# A nanobody against the transcriptional activator RfaH

A phenylalanine sits between a leucine and a proline in a loop of RfaH from *Vibrio scophthalmi*, a few residues ahead of a strand bearing two more aromatic rings. Such rings offer broad, flat faces for a partner to lean on. Here the partner is a nanobody, altered step by step, with each variant made from the running best and compared with it. All structures and binding effects described are computed predictions, and none has been measured.

The target, possibly a single domain of RfaH: MDEIYSASSDCKRWFLVRCKSKQEQRASLNFSNQMITSYYPTIGVLKTSRGKTTLKQEALFPGYLFVHLDISSNYASKVNNTFGVYGFVNFAGKPQMVIA

The starting nanobody: QVQLQESGGGLVQAGGSLRLSCAASAANFDRLATGWYRQAPGKERAAAAAAFGDGFTFAADSVKGRFTISRDNAKNTVYLQMNSLKPEDTAVYYCAALDVSRTGLIYWGQGTQVTVSS

A model of the two together, with the target as the first chain:
Amino acid sequence: MDEIYSASSDCKRWFLVRCKSKQEQRASLNFSNQMITSYYPTIGVLKTSRGKTTLKQEALFPGYLFVHLDISSNYASKVNNTFGVYGFVNFAGKPQMVIA
Amino acid sequence: QVQLQESGGGLVQAGGSLRLSCAASAANFDRLATGWYRQAPGKERAAAAAAFGDGFTFAADSVKGRFTISRDNAKNTVYLQMNSLKPEDTAVYYCAALDVSRTGLIYWGQGTQVTVSS
């Protein structure tokens, strides 16, 4: 019986997660603190304040992140308990897996 | 590849309405996350609204209650219904799409001008 599920990277897939708008960076940091890799696409926005122009990164699709995890583990609970996170985006009743 | 074409922009009086369309040339439209962005003269680009194929939508605080995003998967089209328009809504409106089956592939349309007069 070969029930070793502690192997990490071979079982991980990307899943789409919904969060509160403008909480993408906080959610990403909170995921990192739980050893969950996350990503959300950004767009550079030029901001001018007091005559200074800076490039600021904003979420391209507000309220969405991708997480890299093994869905068969306890990570569903960790995702749902992350501040500002609503949960997984589901397709056909299952978390939406992104195929790379 | 995905190609996006916006339409429906124009000149409208304050308080009026417009419906923007973004037609997508894509074999797998239901796997695209889509969004509308706007850039006013002299201002930064900012998200207005976004929709995913599972029916979830987002609207920016500045347009919440006035703009509604919707999708027609049979027509490969995303709509932005804009009501109660204000002069500050004047901007070029862009459609963008993320192919959620391939992380990081982002496509942009050419933009459509919306001008709201008082």
């Amino acid at each position: 019986m070969d029930e070793i599920y502690s192997a990490s990277s071979d079982c991980k897939r990307w899943f789409l997660v919904r969060c509160k708008s403008k909480q993408e960076q906080r959610a990403s940091l909170n995921f990192s603190n739980q050893m969950i890799t996350s990503y959300y696409p950004t767009i550079g926005v030029l901001k001018t304040s007091r005559g200074k122009t800076t490039l600021k990164q904003e979420a391209l699709f507000p309220g969405y992140l991708f997480v890299h995890l093994d869905i068969s583990s306890n990570y569903a609970s960790k995702v749902n308990n992350t501040f500002g996170v609503y949960g997984f985006v589901n397709f056909a009743g299952k978390p939406q897996m992104v195929i790379a | 590849q995905v190609q996006l074409q916006e339409s429906g922009g124009g000149l409208v009086q304050a308080g009026g309405s417009l419906r923007l369309s973004c037609a997508a040339s894509a074999a797998n439209f239901d796997r695209l996350a889509t969004g509308w962005y706007r850039q006013a003269p002299g201002k930064e680009r900012a998200a207005a609204a976004a929709a995913f194929g599972d029916g979830f939508t987002f609207a920016a605080d500045s347009v919440k209650g006035r703009f509604t995003i919707s999708r027609d998967n049979a027509k490969n089209t995303v709509y932005l219904q804009m009501n109660s328009l204000k002069p500050e809504d004047t901007a070029v409106y862009y459609c963008a799409a993320l192919d959620v089956s391939r992380t990081g592939l982002i496509y942009w349309g050419q933009g459509t001008q919306v001008t709201v007069s008082s």

Residues are numbered sequentially along each chain, without an antibody numbering scheme. The starting design has no reliably modelled position on the target.

## Step 1: G104T and I106D

Making G104T and I106D together in CDR3 gives a poorer predicted binder. The pair trades a flexible glycine for a branched residue and a hydrocarbon side chain for a charge. Neither design docks convincingly, so contacts cannot explain the loss.

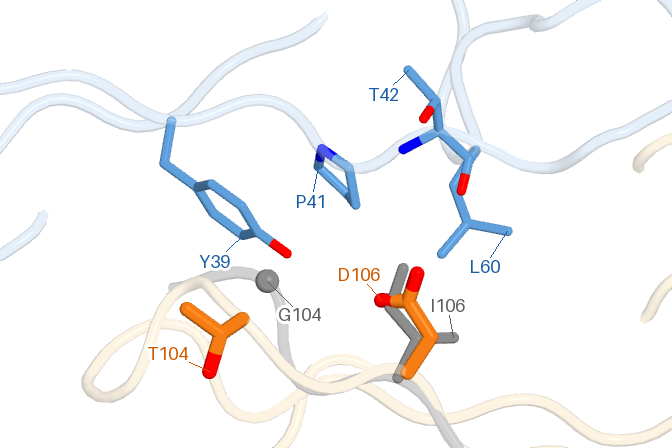
G104T and I106D near target Y39, P41, T42 and L60, with the old binder laid onto the new pose; old side chains are gray, new ones orange and target residues blue. Dashes in these pictures mark polar contacts in a single prediction; the discussion ignores those that don't recur across predictions.

## Step 2: V100Q and S101I

With V100Q and S101I, also in CDR3, the nanobody is again a poorer predicted binder. Position 100 becomes polar while its neighbor becomes hydrophobic, but placement stays uncertain and the two effects cannot be separated.

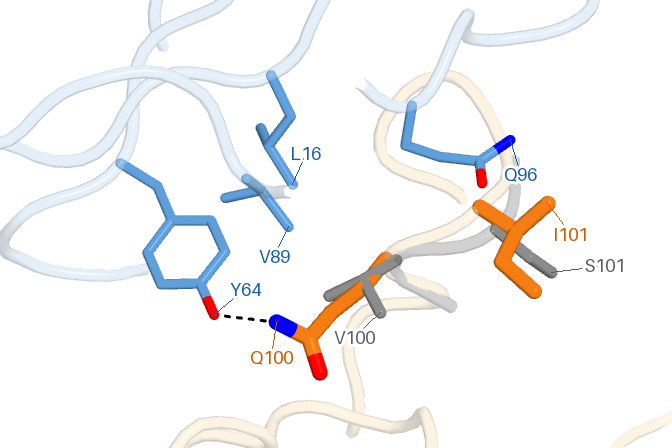
V100Q and S101I near target L16, Y64, V89 and Q96, with the old binder laid onto the new pose.

## Step 3: D54A and V100P

D54A in CDR2 and V100P in CDR3 leave predicted binding about the same. Removing a charge and stiffening the backbone produce no settled pose, and the starting design remains the running best.

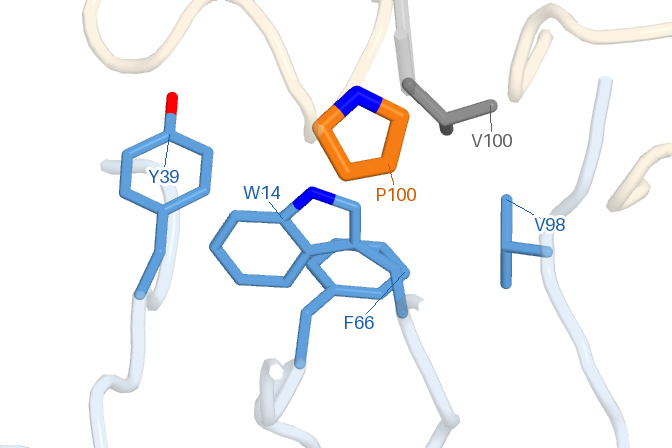
V100P with target W14, Y39, F66 and V98, the old binder laid onto the new pose.

## Step 4: F56L

The CDR2 change F56L makes a poorer predicted binder. Leucine keeps the hydrophobic character but gives up the flat ring. Without a dependable model of either complex, what that ring contributes is unclear.

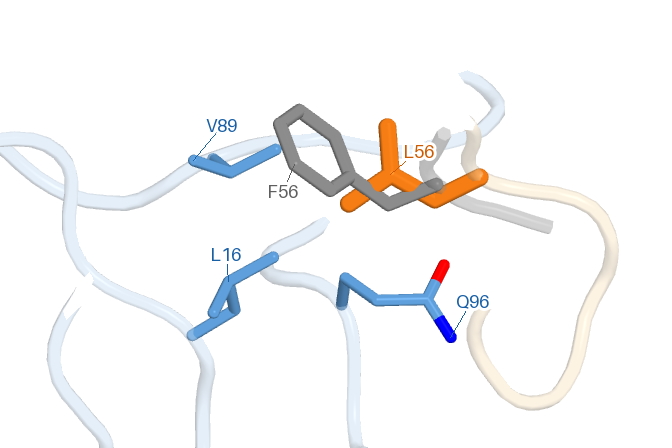
F56L with target L16, V89 and Q96, the old binder laid onto the new pose.

## Step 5: R102V

A poorer predicted binder also comes from R102V. A long, positively charged CDR3 side chain becomes short and nonpolar, and there are still no trustworthy contacts to account for the result.

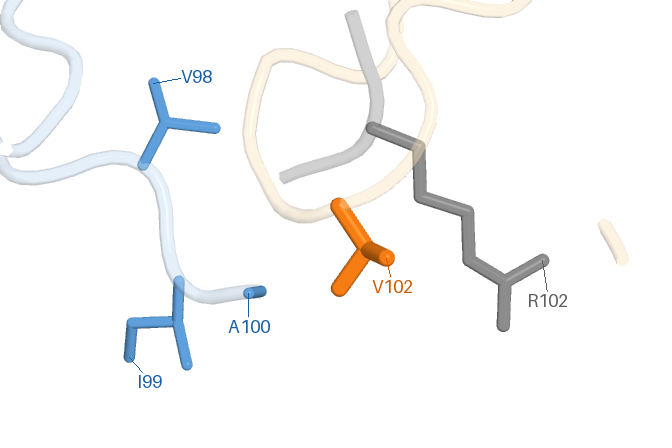
R102V beside target V98, I99 and A100.

## Step 6: G35R

G35R, in CDR1, yields a poorer predicted binder. Arginine needs far more room than glycine, so crowding is possible, though the unresolved pose cannot confirm it.

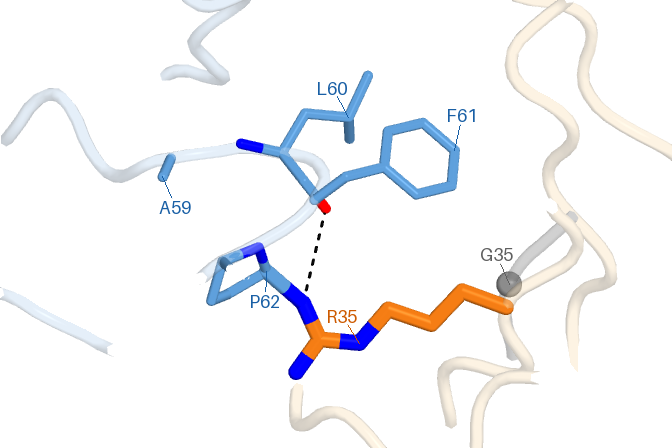
G35R near target A59, L60, F61 and P62.

## Step 7: G53P

The G53P variant is a better predicted binder and becomes the running best. For the first time the nanobody takes a well-defined position, with the new CDR2 proline resting against target F91. Proline restricts a backbone that glycine leaves free, and its ring pairs well with an aromatic face. Either property may help the loop settle.

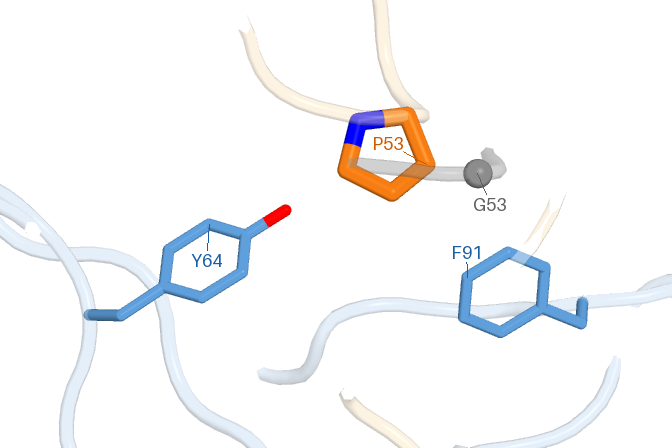
G53P with target Y64 and F91.

## Step 8: F56Y and L98P

Combining F56Y in CDR2 with L98P in CDR3 gives a poorer predicted binder. In the running best, binder F56 lies against target R18, and binder L98 meets the rings of target F61 and F66. The variant has no clear pose. Proline may lack the reach of leucine or distort the loop, but the added hydroxyl at 56 could share the blame.

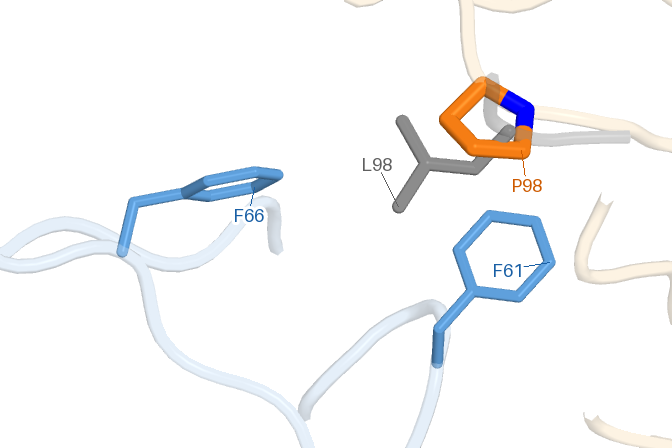
L98P with target F61 and F66, the variant laid onto the earlier design's pose.

## Step 9: F52K and I106L

F52K in CDR2, together with I106L in CDR3, makes a far poorer predicted binder. Binder F52 had pressed against target F61 and Y64, and binder I106 against target P41 and L60; now the placement becomes unreliable. Exchanging a ring for a charge among aromatic neighbors is the likelier cause, although the reshaped side chain at 106 is not tested alone.

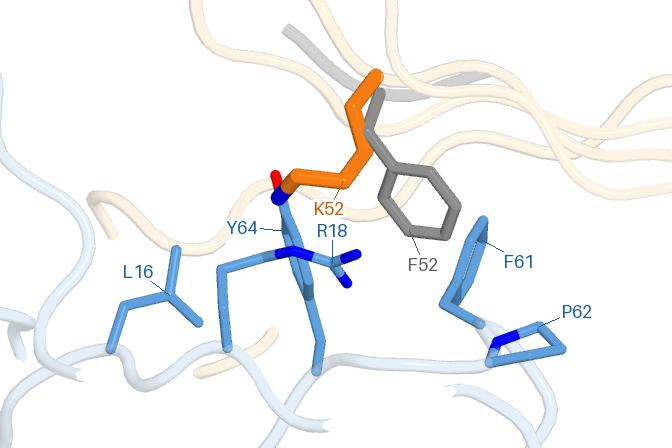
F52K with target L16, R18, F61, P62 and Y64, the variant laid onto the earlier design's pose.

## Step 10: F52R and F56W

The nanobody with F52R and F56W is likewise a far poorer predicted binder. The defined pose disappears, including binder F52's contact with target F61 and Y64 and binder F56's with target R18. A positive charge at 52 again accompanies a large loss, perhaps aggravated by the nearby target arginine, but the bulky tryptophan may also matter.

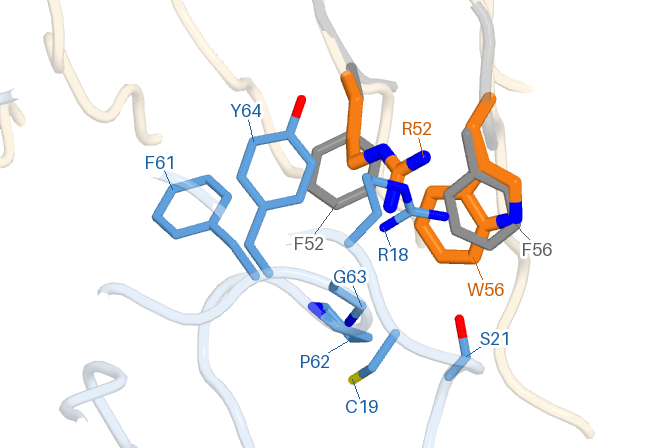
F52R and F56W with target R18, C19, S21, F61, P62, G63 and Y64, the variant laid onto the earlier design's pose.

## Step 11: F56A and L98G

Introducing F56A and L98G produces a poorer predicted binder. Both changes strip away hydrophobic surface, one facing target R18 and the other target F61 and F66. The complex is no longer modelled with confidence, and either loss could be responsible.

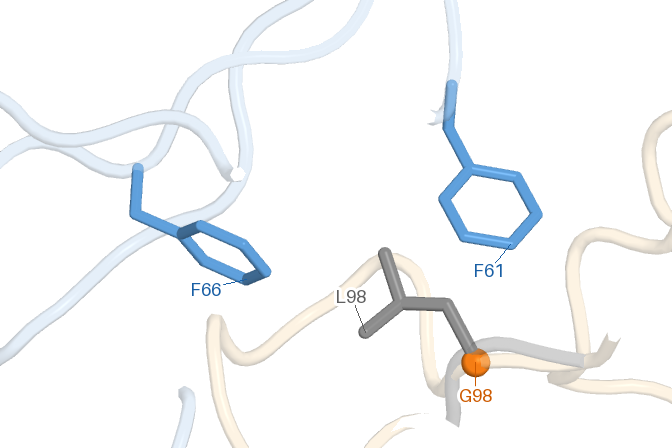
L98G with target F61 and F66, the variant laid onto the earlier design's pose.

## Step 12: F52Y

F52Y alone gives a far better predicted binder, which takes over as the running best. Tyrosine keeps the ring against target F61 and Y64 and adds a hydrogen bond to the backbone of target P62. Elsewhere, binder D54 gains a hydrogen bond to target Y64, and binder V100 comes against target F66 as binder T103 leaves it.

Lysine and arginine can donate hydrogen bonds too, but lack the aromatic ring. Tyrosine probably succeeds because it preserves the packing while holding an uncharged polar group within reach of the target's backbone.

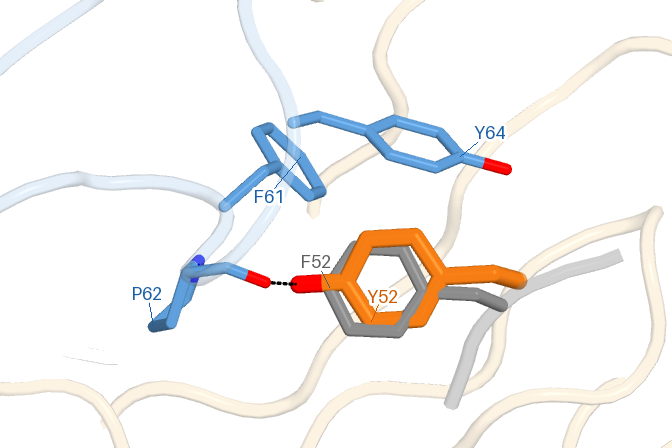
F52Y with target F61, P62 and Y64.

## Step 13: L98V

With L98V, the design is a far poorer predicted binder. The leucine had reached target F61 and F66, and the valine variant cannot be placed reliably. Valine is still hydrophobic, but shorter and branched closer to the backbone. This isolated change suggests that reach and shape matter here, consistent with the losses involving proline and glycine.

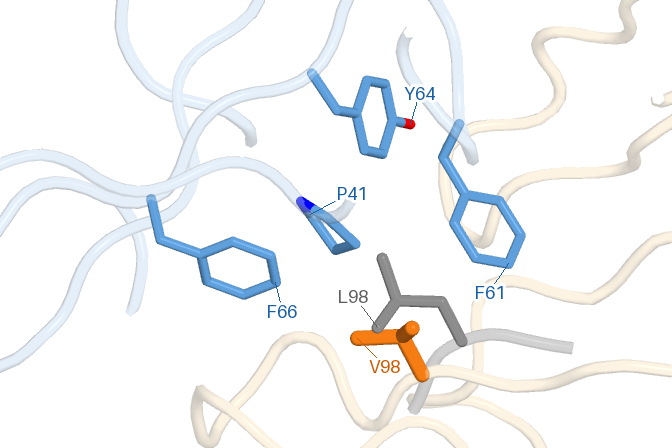
L98V with target P41, F61, Y64 and F66.

## Step 14: P53D

P53D results in a far poorer predicted binder, despite forming new hydrogen bonds. The aspartate bonds to target Y64, and binder T103 makes a backbone bond with target I99. However, the proline's packing on target Y64 and F91 is gone. Binder D54 loses its own bond to Y64 and its contact with F91, while binder V100 slips off target F66. The polar gains apparently cannot replace a rigid, nonpolar ring and the arrangement it supports.

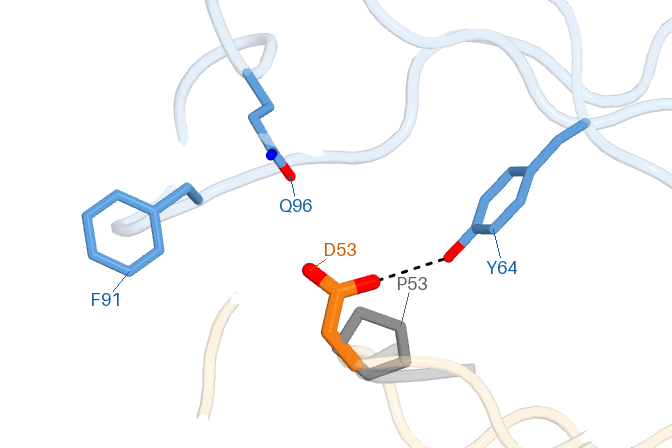
P53D with target Y64, F91 and Q96.

## Step 15: T34V and F58Y

T34V in CDR1 and F58Y in CDR2 together make a better predicted binder, and both pass into the running best. Binder residue 34 only grazes target F61 before and after, and the ring at 58 stays against target P62. One change removes a hydroxyl and the other adds one, but these contacts do not explain the gain or show which deserves credit.

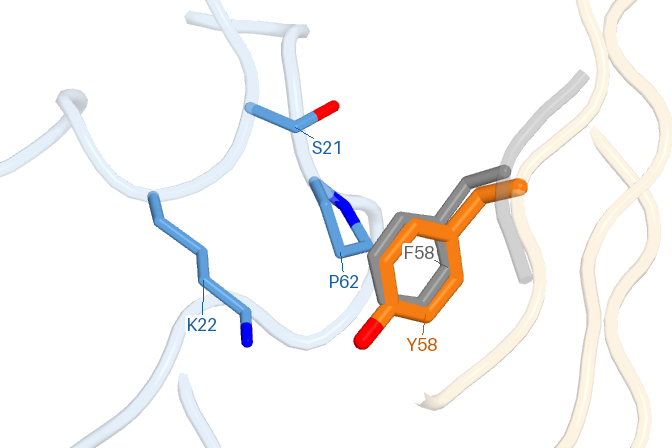
F58Y with target S21, K22 and P62.

## Step 16: V100S

The V100S variant is a far poorer predicted binder. Binder V100 nestles among target L16, Y64, F66 and Q96, whereas serine merely brushes them and target V98. Binder R31 and D54 lose their hydrogen bonds to target Q96 and Y64, respectively, and binder P53 loses contact with Y64. Binder Y58 newly meets target S21, and binder L98 meets target Y64, without making up the loss. A small polar side chain seems to underfill this largely hydrophobic spot once the nanobody is seated.

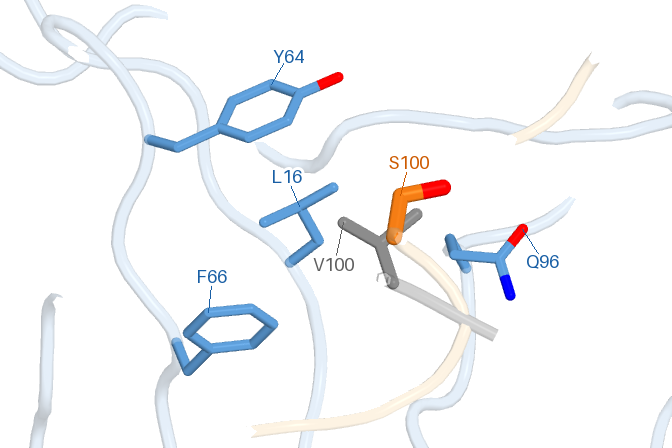
V100S with target L16, Y64, F66 and Q96.

## What the predictions favor

The best design overall comes from step 15. It carries T34V, F52Y, G53P and F58Y, has a confidently modelled interface, and is a far better predicted binder than the start.

Its sequence: QVQLQESGGGLVQAGGSLRLSCAASAANFDRLAVGWYRQAPGKERAAAAAAYPDGFTYAADSVKGRFTISRDNAKNTVYLQMNSLKPEDTAVYYCAALDVSRTGLIYWGQGTQVTVSS

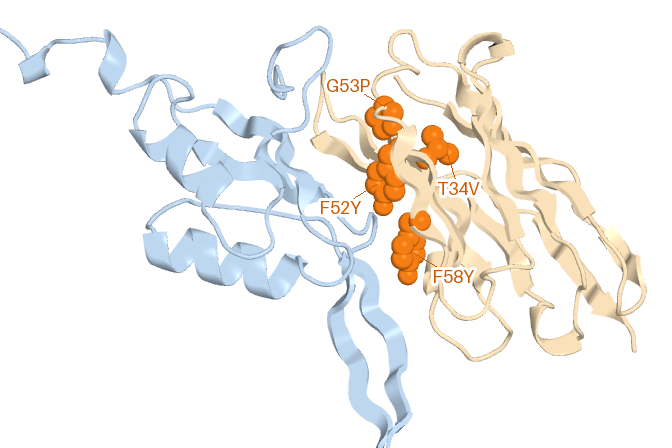
The whole final complex, with the target pale blue, the binder pale orange and side chains that differ from the start as orange spheres.

The predictions favor close, mostly nonpolar packing over target F61, Y64, F66 and F91. Single changes give the clearest support to four binder positions. Position 52 is best served by tyrosine, which combines ring contact with a backbone hydrogen bond. Position 53 suits proline against target Y64 and F91. Position 98 favors the reach of leucine toward target F61 and F66, and position 100 a compact hydrophobe such as valine beside target L16, Y64 and F66.

Other modelled contacts surround this core, though their individual worth is less certain. Binder A33 and A50 lie against target F61, and binder Y37, I106 and W108 gather around target L60. Binder F56 and Y58 rest on target R18 and P62. Binder D54 and D61 form salt bridges with target R18 and K22, binder R31 hydrogen-bonds to target Q96, and binder S101 and R102 pair through their backbones with target I99 and A100.

The predictions argue against shortening binder L98, putting aspartate at 53 or serine at 100, and probably against a positive charge at 52. On this target, a new hydrogen bond is favored when the packing around it is kept.